Substitutions in a nanobody directed at a PadR-like regulator

A protein surface that mixes nonpolar side chains with charged ones poses a double problem: a binder must cover the former while leaving the latter either hydrated or suitably paired. The site considered here, on a PadR-like family transcriptional regulator from Actinomycetes, is such a surface, formed from helices and loops that include the N-terminal segment. The binder is a nanobody of 126 residues. All structures and binding effects described here are computed, and none is measured.

Target sequence: MTTPPRLTKATLAVIDVLTAANEADPMWGLRICEEADLGPGTVYPILERLAEIGWLTSYWEAEQPSGRPRRRYYQLTGAGRMEAAAAKAARESRRRRWRPRGTAAPGFEAP

Starting binder: QVQLVESGGGLVQPGGSLRLSCAASGSTGDYIIHGWYRQAPGKQRELVAHIGGYGGTDYADSVKGRFTISRDNAKNTVYLQMNSLKPEDTAVYYCNEKSFRFVDGDGLGFTKYDSWGQGTQVTVSS

Backbone model:
Amino acid sequence: MTTPPRLTKATLAVIDVLTAANEADPMWGLRICEEADLGPGTVYPILERLAEIGWLTSYWEAEQPSGRPRRRYYQLTGAGRMEAAAAKAARESRRRRWRPRGTAAPGFEAP
Amino acid sequence: QVQLVESGGGLVQPGGSLRLSCAASGSTGDYIIHGWYRQAPGKQRELVAHIGGYGGTDYADSVKGRFTISRDNAKNTVYLQMNSLKPEDTAVYYCNEKSFRFVDGDGLGFTKYDSWGQGTQVTVSS
């Protein structure tokens, strides 16, 4: 019934960064860019999309005594962790079923 | 058009259980999320639970461990099993569907439709 959203390489990279994060070492926009090796013009639209489909949420850092601007932290929701893992697995499973003989077919090409 | 019809609400004593159902029809889209929200008198509507297209779930902290969202895709029906009910759970419960249609191949462009049921009253009172 439901088809997965397409997981581009850039989207997968952002998801992987967020999946590896933990609450003690949260992620913010520029750090995600650095760890995913992607520019802000790519990362921020991805973050917006993932938030719209409920896979991630964001919150502001507590006010800092240093006076530096507050960071906006991003994290996968509980549903988002499960949804992202399932989407990756479904994508991988479709590739295997689509090409059971191991030949290159149009549905297998994931450049 | 999407139609969402809730049922299963009612009056129950503290510690009791209820199962809400939401029959969905006319659902379309590439990715569909269902959720249950609630609104107590004088309060803003709040998320209770949602279930993503692949079955991933998330819950409000106030209901974790007591409520379970599930979906039967064959029946196009979403459920909320509510156990260990408390007076604080008294509210009108609304079924929600968020459907996304992706307008390009990378999943960055989409149109979104947000649909709501009429609500079903849950009252937890001794």
């Amino acid at each position: 019934m439901t088809t997965p959203p397409r997981l581009t390489k850039a989207t997968l990279a952002v998801i992987d960064v967020l999946t590896a994060a933990n609450e003690a070492d949260p992620m913010w926009g520029l750090r995600i860019c650095e760890e995913a090796d992607l520019g802000p013009g790519t990362v921020y639209p991805i973050l917006e999309r993932l938030a719209e489909i409920g896979w991630l949420t964001s919150y502001w850092e507590a006010e800092q005594p240093s006076g530096r601007p507050r960071r906006r932290y991003y994290q996968l929701t509980g549903a988002g962790r499960m949804e992202a893992a399932a989407a990756k697995a479904a994508r991988e499973s479709r590739r295997r079923r689509w090409r059971p003989r191991g030949t290159a077919a149009p549905g297998f090409e994931a450049p | 058009q999407v139609q969402l019809v809730e049922s299963g609400g009612g009056l129950v004593q503290p510690g009791g259980s209820l199962r809400l159902s939401c029959a969905a029809s006319g659902s379309t889209g590439d990715y569909i999320i269902h959720g249950w929200y609630r609104q107590a008198p004088g309060k803003q509507r709040e998320l209770v639970a949602h279930i993503g297209g692949y079955g991933g779930t998330d819950y409000a902290d106030s209901v974790k461990g007591r409520f379970t969202i599930s979906r039967d895709n064959a029946k196009n029906t979403v459920y909320l099993q509510m156990n260990s009910l408390k007076p604080e759970d008294t509210a009108v419960y609304y079924c929600n569907e968020k459907s996304f249609r992706f307008v390009d191949g990378d999943g960055l462009g989409f149109t979104k439709y947000d649909s709501w049921g009429q609500g079903t009253q849950v009252t937890v009172s001794s």

Residues are numbered sequentially along each chain, without an antibody numbering scheme. Each round makes its substitutions in the running best, initially the starting binder, and is judged against it.

The first round, I33V/Y54L, brings a predicted improvement in affinity. In CDR1, Ile33 rests against the target's Ile53, which the shorter valine only grazes, while the binder's Phe110 gains contact with that residue. In CDR2, Leu54 preserves the packing of the tyrosine against the target's Pro4, Glu83, Ala86 and Ala87, along with its backbone hydrogen bond to Glu83. An aliphatic side chain appears sufficient for this largely nonpolar patch, but the gain cannot be assigned to either substitution. Both are carried forward.

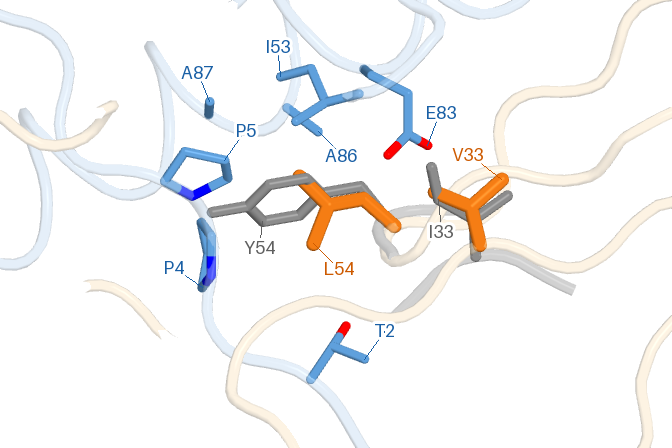
I33V/Y54L near the target's Pro4, Ile53, Glu83, Ala86 and Ala87, with old side chains in gray, new ones in orange and target residues in blue. The close-ups each come from a single predicted structure, whose polar contacts are dashed; the discussion ignores those that don't recur across predictions.

Following G107S, the modelled complex shows essentially unchanged binding. Gly107, in CDR3, lies lightly against the target's Arg6, whereas the serine forms a hydrogen bond to the target's Arg49 through its backbone. The new bond may simply replace one made with water, and the running best stands.

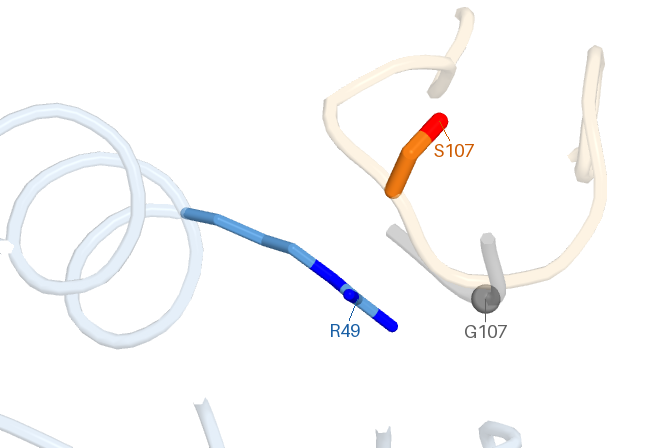
G107S beside the target's Arg49, with the old binder laid onto the new pose.

Should the binder carry Y31H, its affinity is expected to fall steeply. Tyr31 of CDR1 packs against the target's Pro5 and Trp55 and hydrogen-bonds to Trp55 and Glu83. With histidine, the binder cannot be placed reliably on the target. The smaller, more polar ring probably cannot both cover the nonpolar surface and reach the partners of the tyrosine. The variant is discarded.

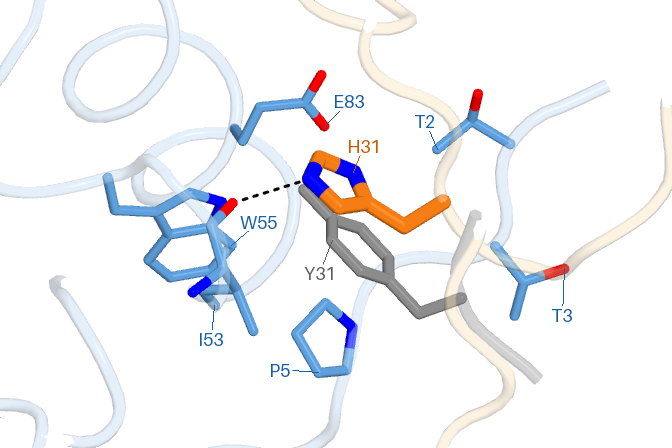
Y31H among the target's Pro5, Ile53, Trp55 and Glu83.

The binder bearing H50Y is predicted to hold the target better than the running best. His50, in CDR2, only skims the target's Gly54 and Ala79. Tyrosine packs against both and hydrogen-bonds to the backbone of the target's Ile53, while the binder's Asp30 and Ile32 gain backbone hydrogen bonds to the target's Thr2. The longer side chain seems to close a gap, laying its ring over small residues and bringing its hydroxyl to the main chain. H50Y is retained.

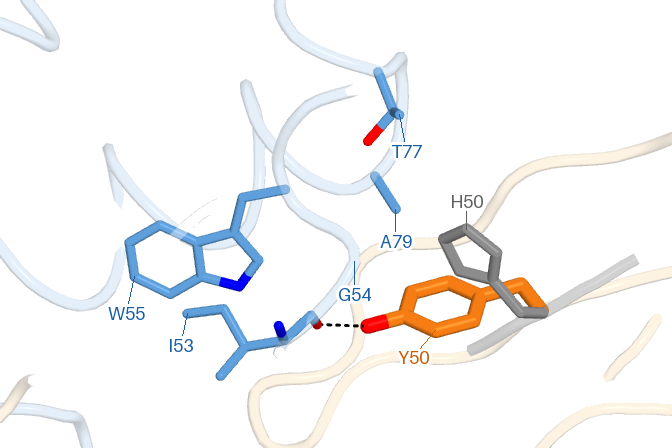
H50Y beside the target's Ile53, Gly54 and Ala79.

The next change is D58W, and the computed verdict is strongly destabilizing for binding. Asp58 of CDR2 hydrogen-bonds to the backbone of the target's Gly78, near the start of a helix, where free amide groups commonly welcome a carboxylate. Tryptophan gives up that bond for glancing contact with Thr77, Gly78 and Ala79. Elsewhere the binder's Lys112 gains a salt bridge to the target's Glu52, and Phe110 leaves Ile53. A bulky indole appears ill suited to this spot, and aspartate stays.

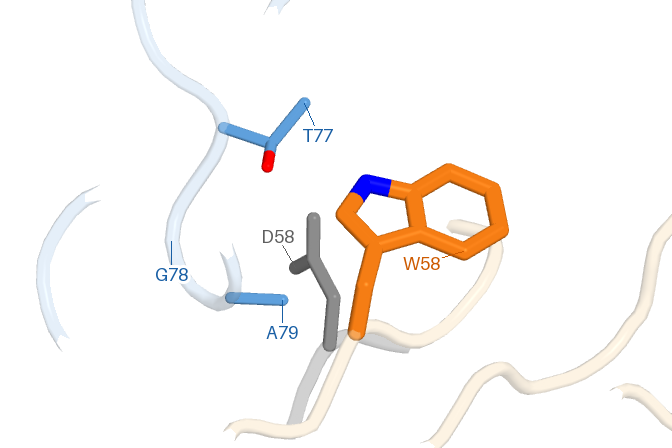
D58W beside the target's Thr77, Gly78 and Ala79.

For the modelled complex, G56K/L108D is a severely affinity-reducing change. Gly56 of CDR2 makes a backbone hydrogen bond to the target's Glu83, and Leu108 of CDR3 packs against the target's Thr11, Arg49 and Leu50, with a backbone bond to Arg49. No dependable binding geometry emerges for the variant. Lysine may crowd a close backbone approach, and aspartate may put charge against nonpolar surface, but this round cannot separate the two. Neither is kept.

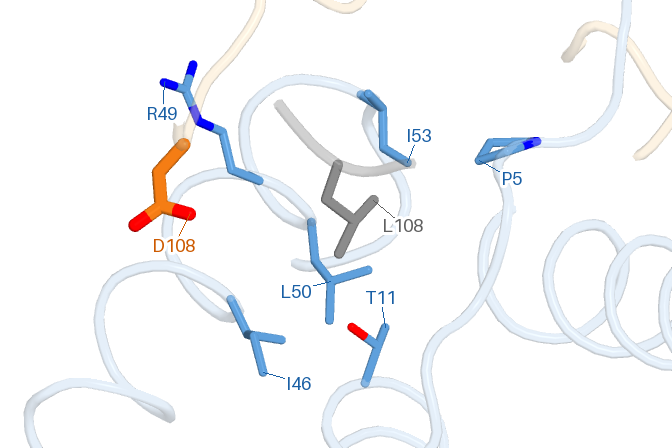
L108D near the target's Thr11, Arg49 and Leu50, with the variant laid onto the earlier design's pose.

With G109N, predicted affinity improves over the running best. Gly109 of CDR3 has no persistent contact with the target, and asparagine merely brushes the target's Arg49. So light a touch does not explain the gain, although replacing glycine might restrain the loop between the binder's Leu108 and Phe110. The substitution joins the running best.

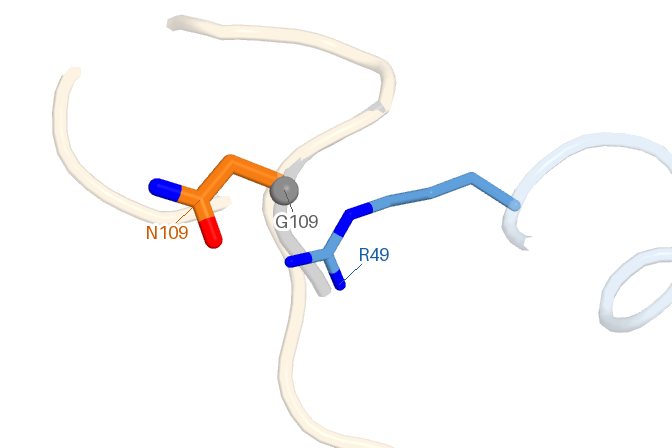
G109N beside the target's Arg49.

Following G56N, the complex shows severely impaired binding in the prediction. The backbone bond from Gly56 to the target's Glu83 is again at issue, and again the binder finds no well-defined position. Because this substitution stands alone, it suggests that the CDR2 turn needs the small size or backbone freedom of glycine, which would also fit the earlier result with lysine. Gly56 remains.

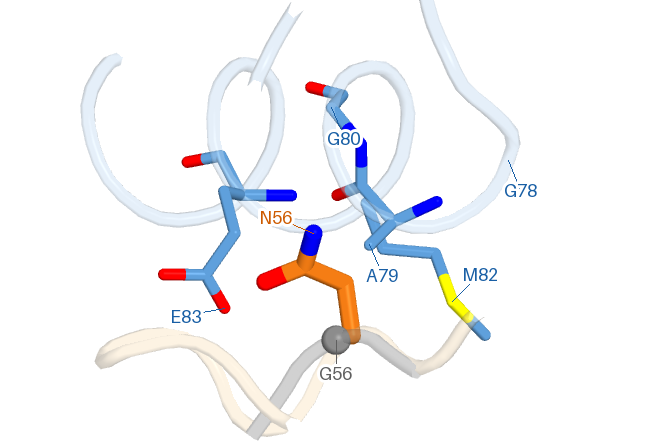
G56N near the target's Ala79, Met82 and Glu83, with the variant laid onto the earlier design's pose.

Should the binder carry V103G/G107S, its affinity is expected to hold roughly steady. CDR3 position 103 makes no lasting target contact as either residue. Where Gly107 grazes the target's Pro5 and Arg6, serine packs against both and hydrogen-bonds to the Arg6 backbone. The binder's Tyr31 gains packing on the target's Thr2, but Asp30 loses its bond to that residue. These exchanges may cancel, and the running best is unchanged.

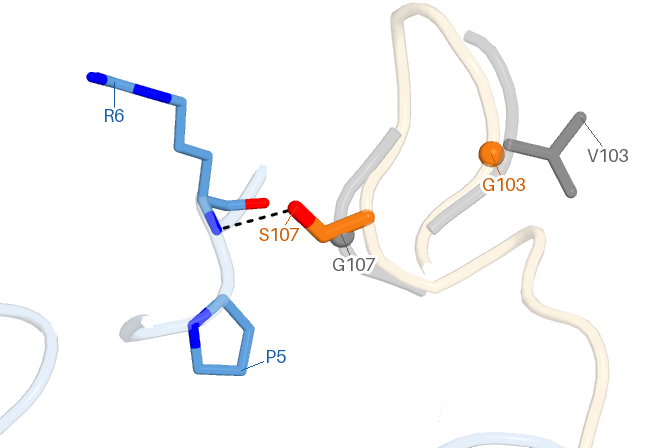
V103G/G107S with the target's Pro5 and Arg6.

The binder bearing G107S/D114T is predicted to adhere less well than the running best. Ser107 replaces the light contact of glycine with a hydrogen bond between its backbone and that of the target's Arg6. Position 114, late in CDR3, engages the target as neither aspartate nor threonine. The contacts do not account for the decline, and the pair is set aside.

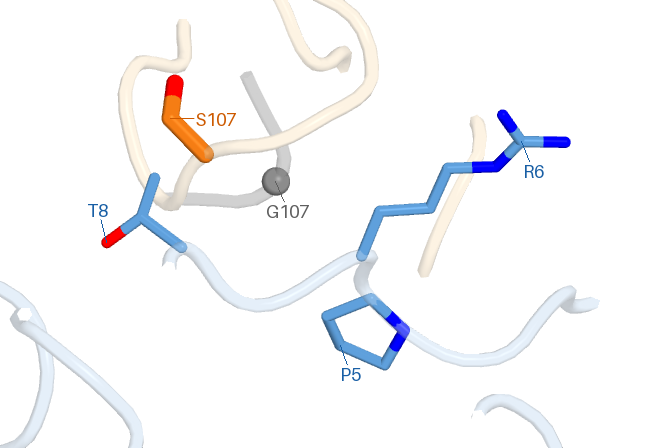
G107S near the target's Pro5, Arg6 and Thr8.

Taken alone, V103G is computed to be about neutral for binding. Neither valine nor glycine keeps any regular contact with the target, so this CDR3 side chain appears to contribute little to the interface. The running best keeps its valine.

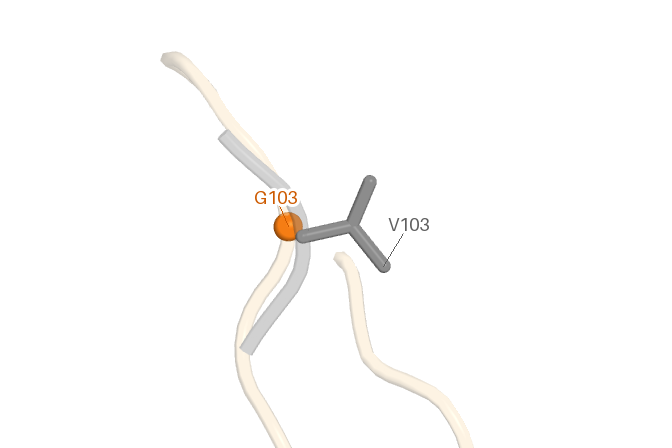
V103G, with no target residue close enough to be drawn.

In complex with the target, H34M/G107S is predicted to be an affinity-reducing change. Ser107 again packs against the target's Pro5 and Arg6 and bonds to the Arg6 backbone. CDR1 position 34 makes no steady target contact before or after, yet the binder's nearby Asp30 and Ile32 lose their backbone bonds to the target's Thr2. Methionine may disturb CDR1 indirectly, although it is not tested alone. The variant is dropped.

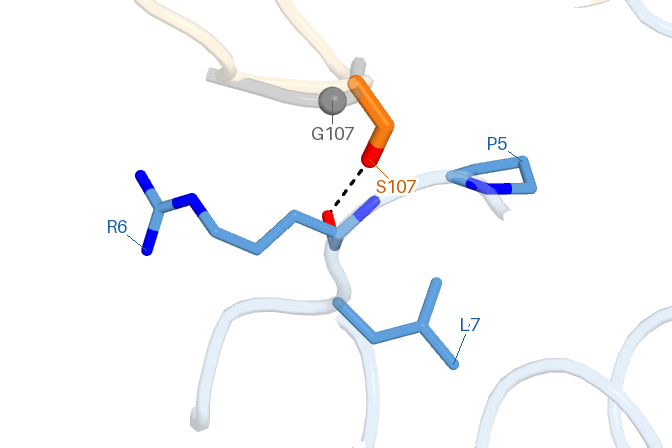
G107S alongside the target's Pro5, Arg6 and Leu7.

For G105Y, predicted affinity declines from the running best. Gly105 of CDR3 has only marginal contact with the target's Arg6. Tyrosine makes a hydrogen bond to that residue, but through its backbone, and the ring finds no packing partner. The loop may therefore lose useful flexibility for little return, and glycine is kept.

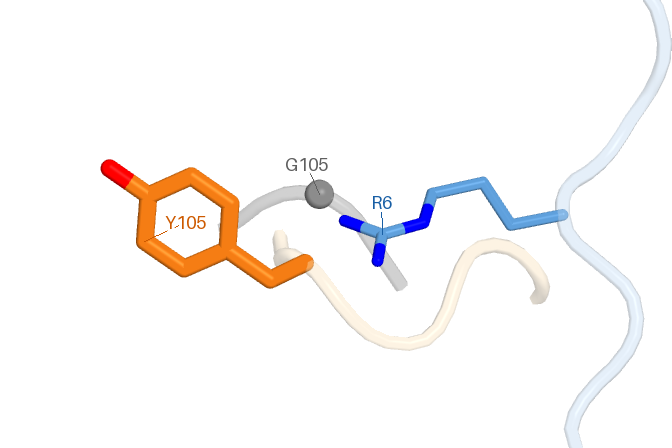
G105Y beside the target's Arg6.

Following V103G/D114T, the modelled complex shows impaired binding. Neither CDR3 position holds a target contact before or after, although the binder's Asp106 gains packing on the target's Thr8 and Lys112 gains a salt bridge to Glu52. Since V103G alone is neutral, the comparison implicates D114T, as the decline with G107S/D114T also suggests. The contacts offer no reason, though Asp114 may help shape the loop. The pair is not adopted.

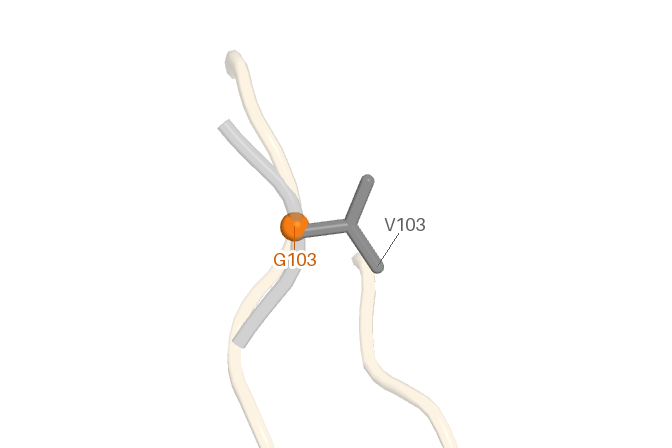
V103G in the V103G/D114T variant, with no target residue near enough to be drawn.

Should the binder carry G55Y, its affinity is expected to drop sharply. Gly55 belongs to the CDR2 stretch, from Gly53 to Gly56, whose backbone hydrogen-bonds to the target's Glu83. With tyrosine, the placement of the binder becomes uncertain. A large ring probably obstructs or distorts the turn that presents those backbone groups to the carboxylate. The running best stands.

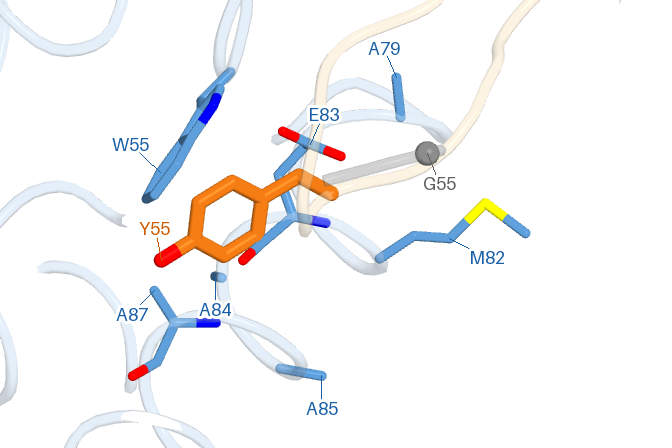
G55Y near the target's Trp55, Met82 and Glu83, with the variant laid onto the earlier design's pose.

The binder bearing Y31D/T57I is predicted to bind far worse than the running best, and it yields no trustworthy model of the complex. Aspartate removes the ring that covers the target's Pro5 and Trp55 and could bring a like charge near Glu83. Thr57 of CDR2 pairs its backbone with that of the target's Ala79, a bond that isoleucine could in principle keep. The result agrees with Y31H, but the share of each substitution is unknown, and both are discarded.

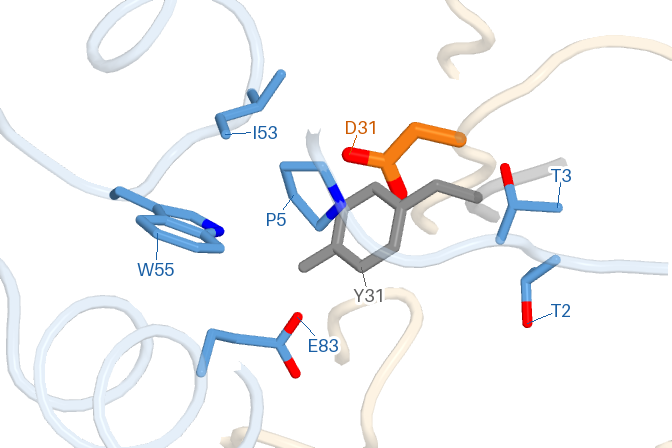
Y31D among the target's Pro5, Trp55 and Glu83.

The computed verdict on Y31S/Y50R is strongly destabilizing for binding. Ser31 keeps only a faint contact with the target's Glu83, without the packing or hydrogen bonds of tyrosine. Arg50 grazes the target's Gly54 and Thr77 and lacks the bond to the Ile53 backbone. The binder also loses its bonds to the target's Thr2 and the packing of Leu54 on Pro4. New contacts from Leu54 to the target's Met82, and from Asp58 to Thr77 and Ala79, apparently do not compensate. The two losses of tyrosine cannot be weighed separately, and neither is carried forward.

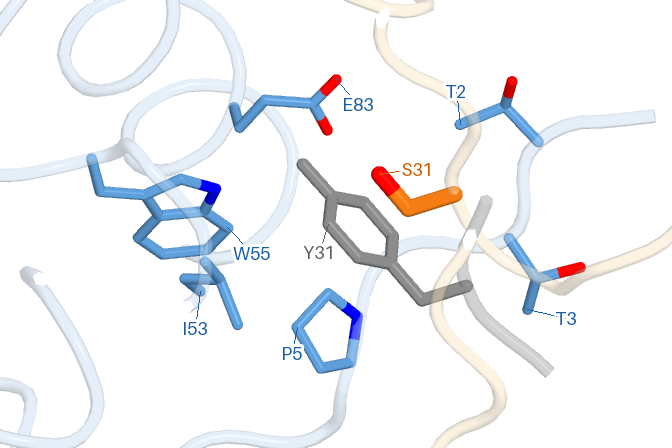
Y31S near the target's Thr2, Pro5, Trp55 and Glu83.

For the modelled complex, F102L is an affinity-reducing change. Phe102 of CDR3 packs against the target's Pro5, whereas leucine leaves the proline and only brushes Arg6. The binder's Asp30 gains a backbone bond to the target's Thr3, apparently too little to offset this. Aromatic faces pair well with proline rings, which may explain why a nonpolar replacement is insufficient. Phenylalanine stays.

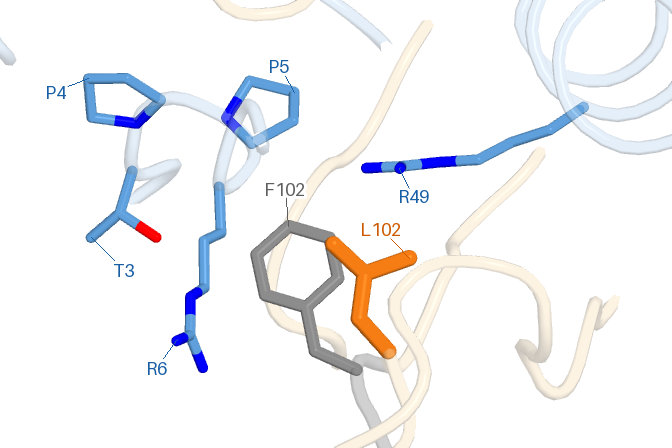
F102L near the target's Pro5 and Arg6.

With D30S/L108D, predicted affinity declines from the running best. In CDR1, Ser30 keeps backbone bonding to the target's Thr3 but lacks the bond that Asp30 makes to Thr2. In CDR3, Asp108 keeps the packing and backbone bond to the target's Arg49 and adds a salt bridge, while surrendering the contacts of leucine with Thr11 and Leu50. The ion pair may not repay the lost nonpolar contact, although D30S could also contribute. The pair is not retained.

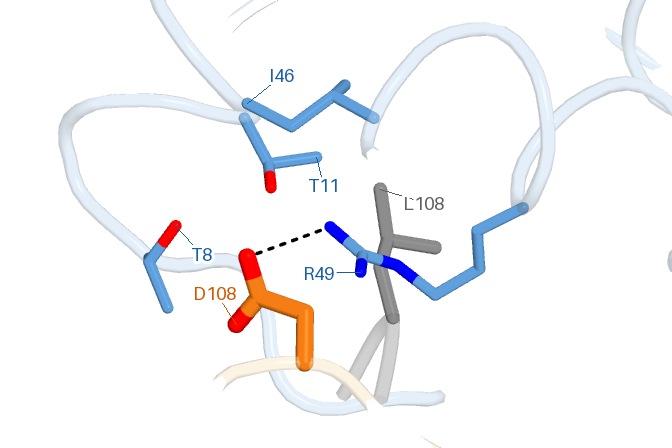
L108D near the target's Thr11, Ile46 and Arg49, with the old binder laid onto the new pose.

The best design overall carries I33V/H50Y/Y54L/G109N. It is predicted to bind far better than the starting binder, and its interface is modelled with confidence.

Final binder: QVQLVESGGGLVQPGGSLRLSCAASGSTGDYIVHGWYRQAPGKQRELVAYIGGLGGTDYADSVKGRFTISRDNAKNTVYLQMNSLKPEDTAVYYCNEKSFRFVDGDGLNFTKYDSWGQGTQVTVSS

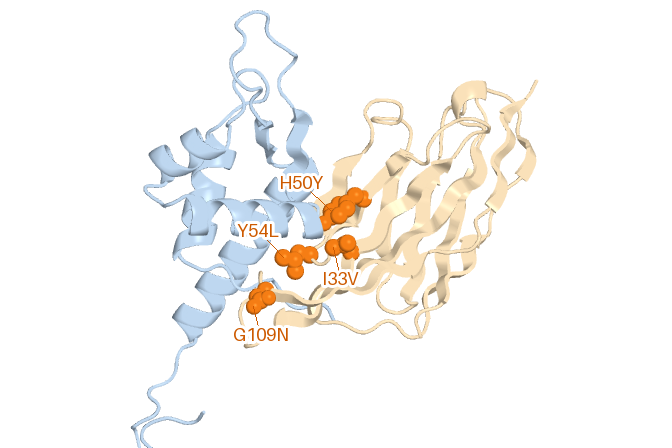
The whole final complex, with the target in pale blue, the binder in pale orange and the side chains that differ from the start as orange spheres.

Against this target, the predictions favor a compact CDR2 turn that presents its backbone to the target's Glu83, with glycine at binder positions 55 and 56 and leucine accommodated at 54. They favor tyrosine at 31, to cover the target's Pro5 and Trp55 and bond to Trp55 and Glu83, and tyrosine at 50, to lie over Gly54 and Ala79 and reach the Ile53 backbone. Aspartate is preferred to tryptophan at binder position 58, beside the target's Gly78.

In CDR3, the predictions favor phenylalanine at 102 against the target's Pro5 and asparagine over glycine at 109. The best model also keeps the binder's Phe100, Leu108 and Phe110 along the helix bearing the target's Arg49, Leu50, Glu52 and Ile53, although none of them is varied alone. The changes to avoid are added side chains at binder positions 55 and 56, smaller polar residues at 31, bulk at 58 or 105, and probably the loss of Asp114. An extra hydrogen bond or salt bridge is not in itself enough to raise predicted affinity at this site.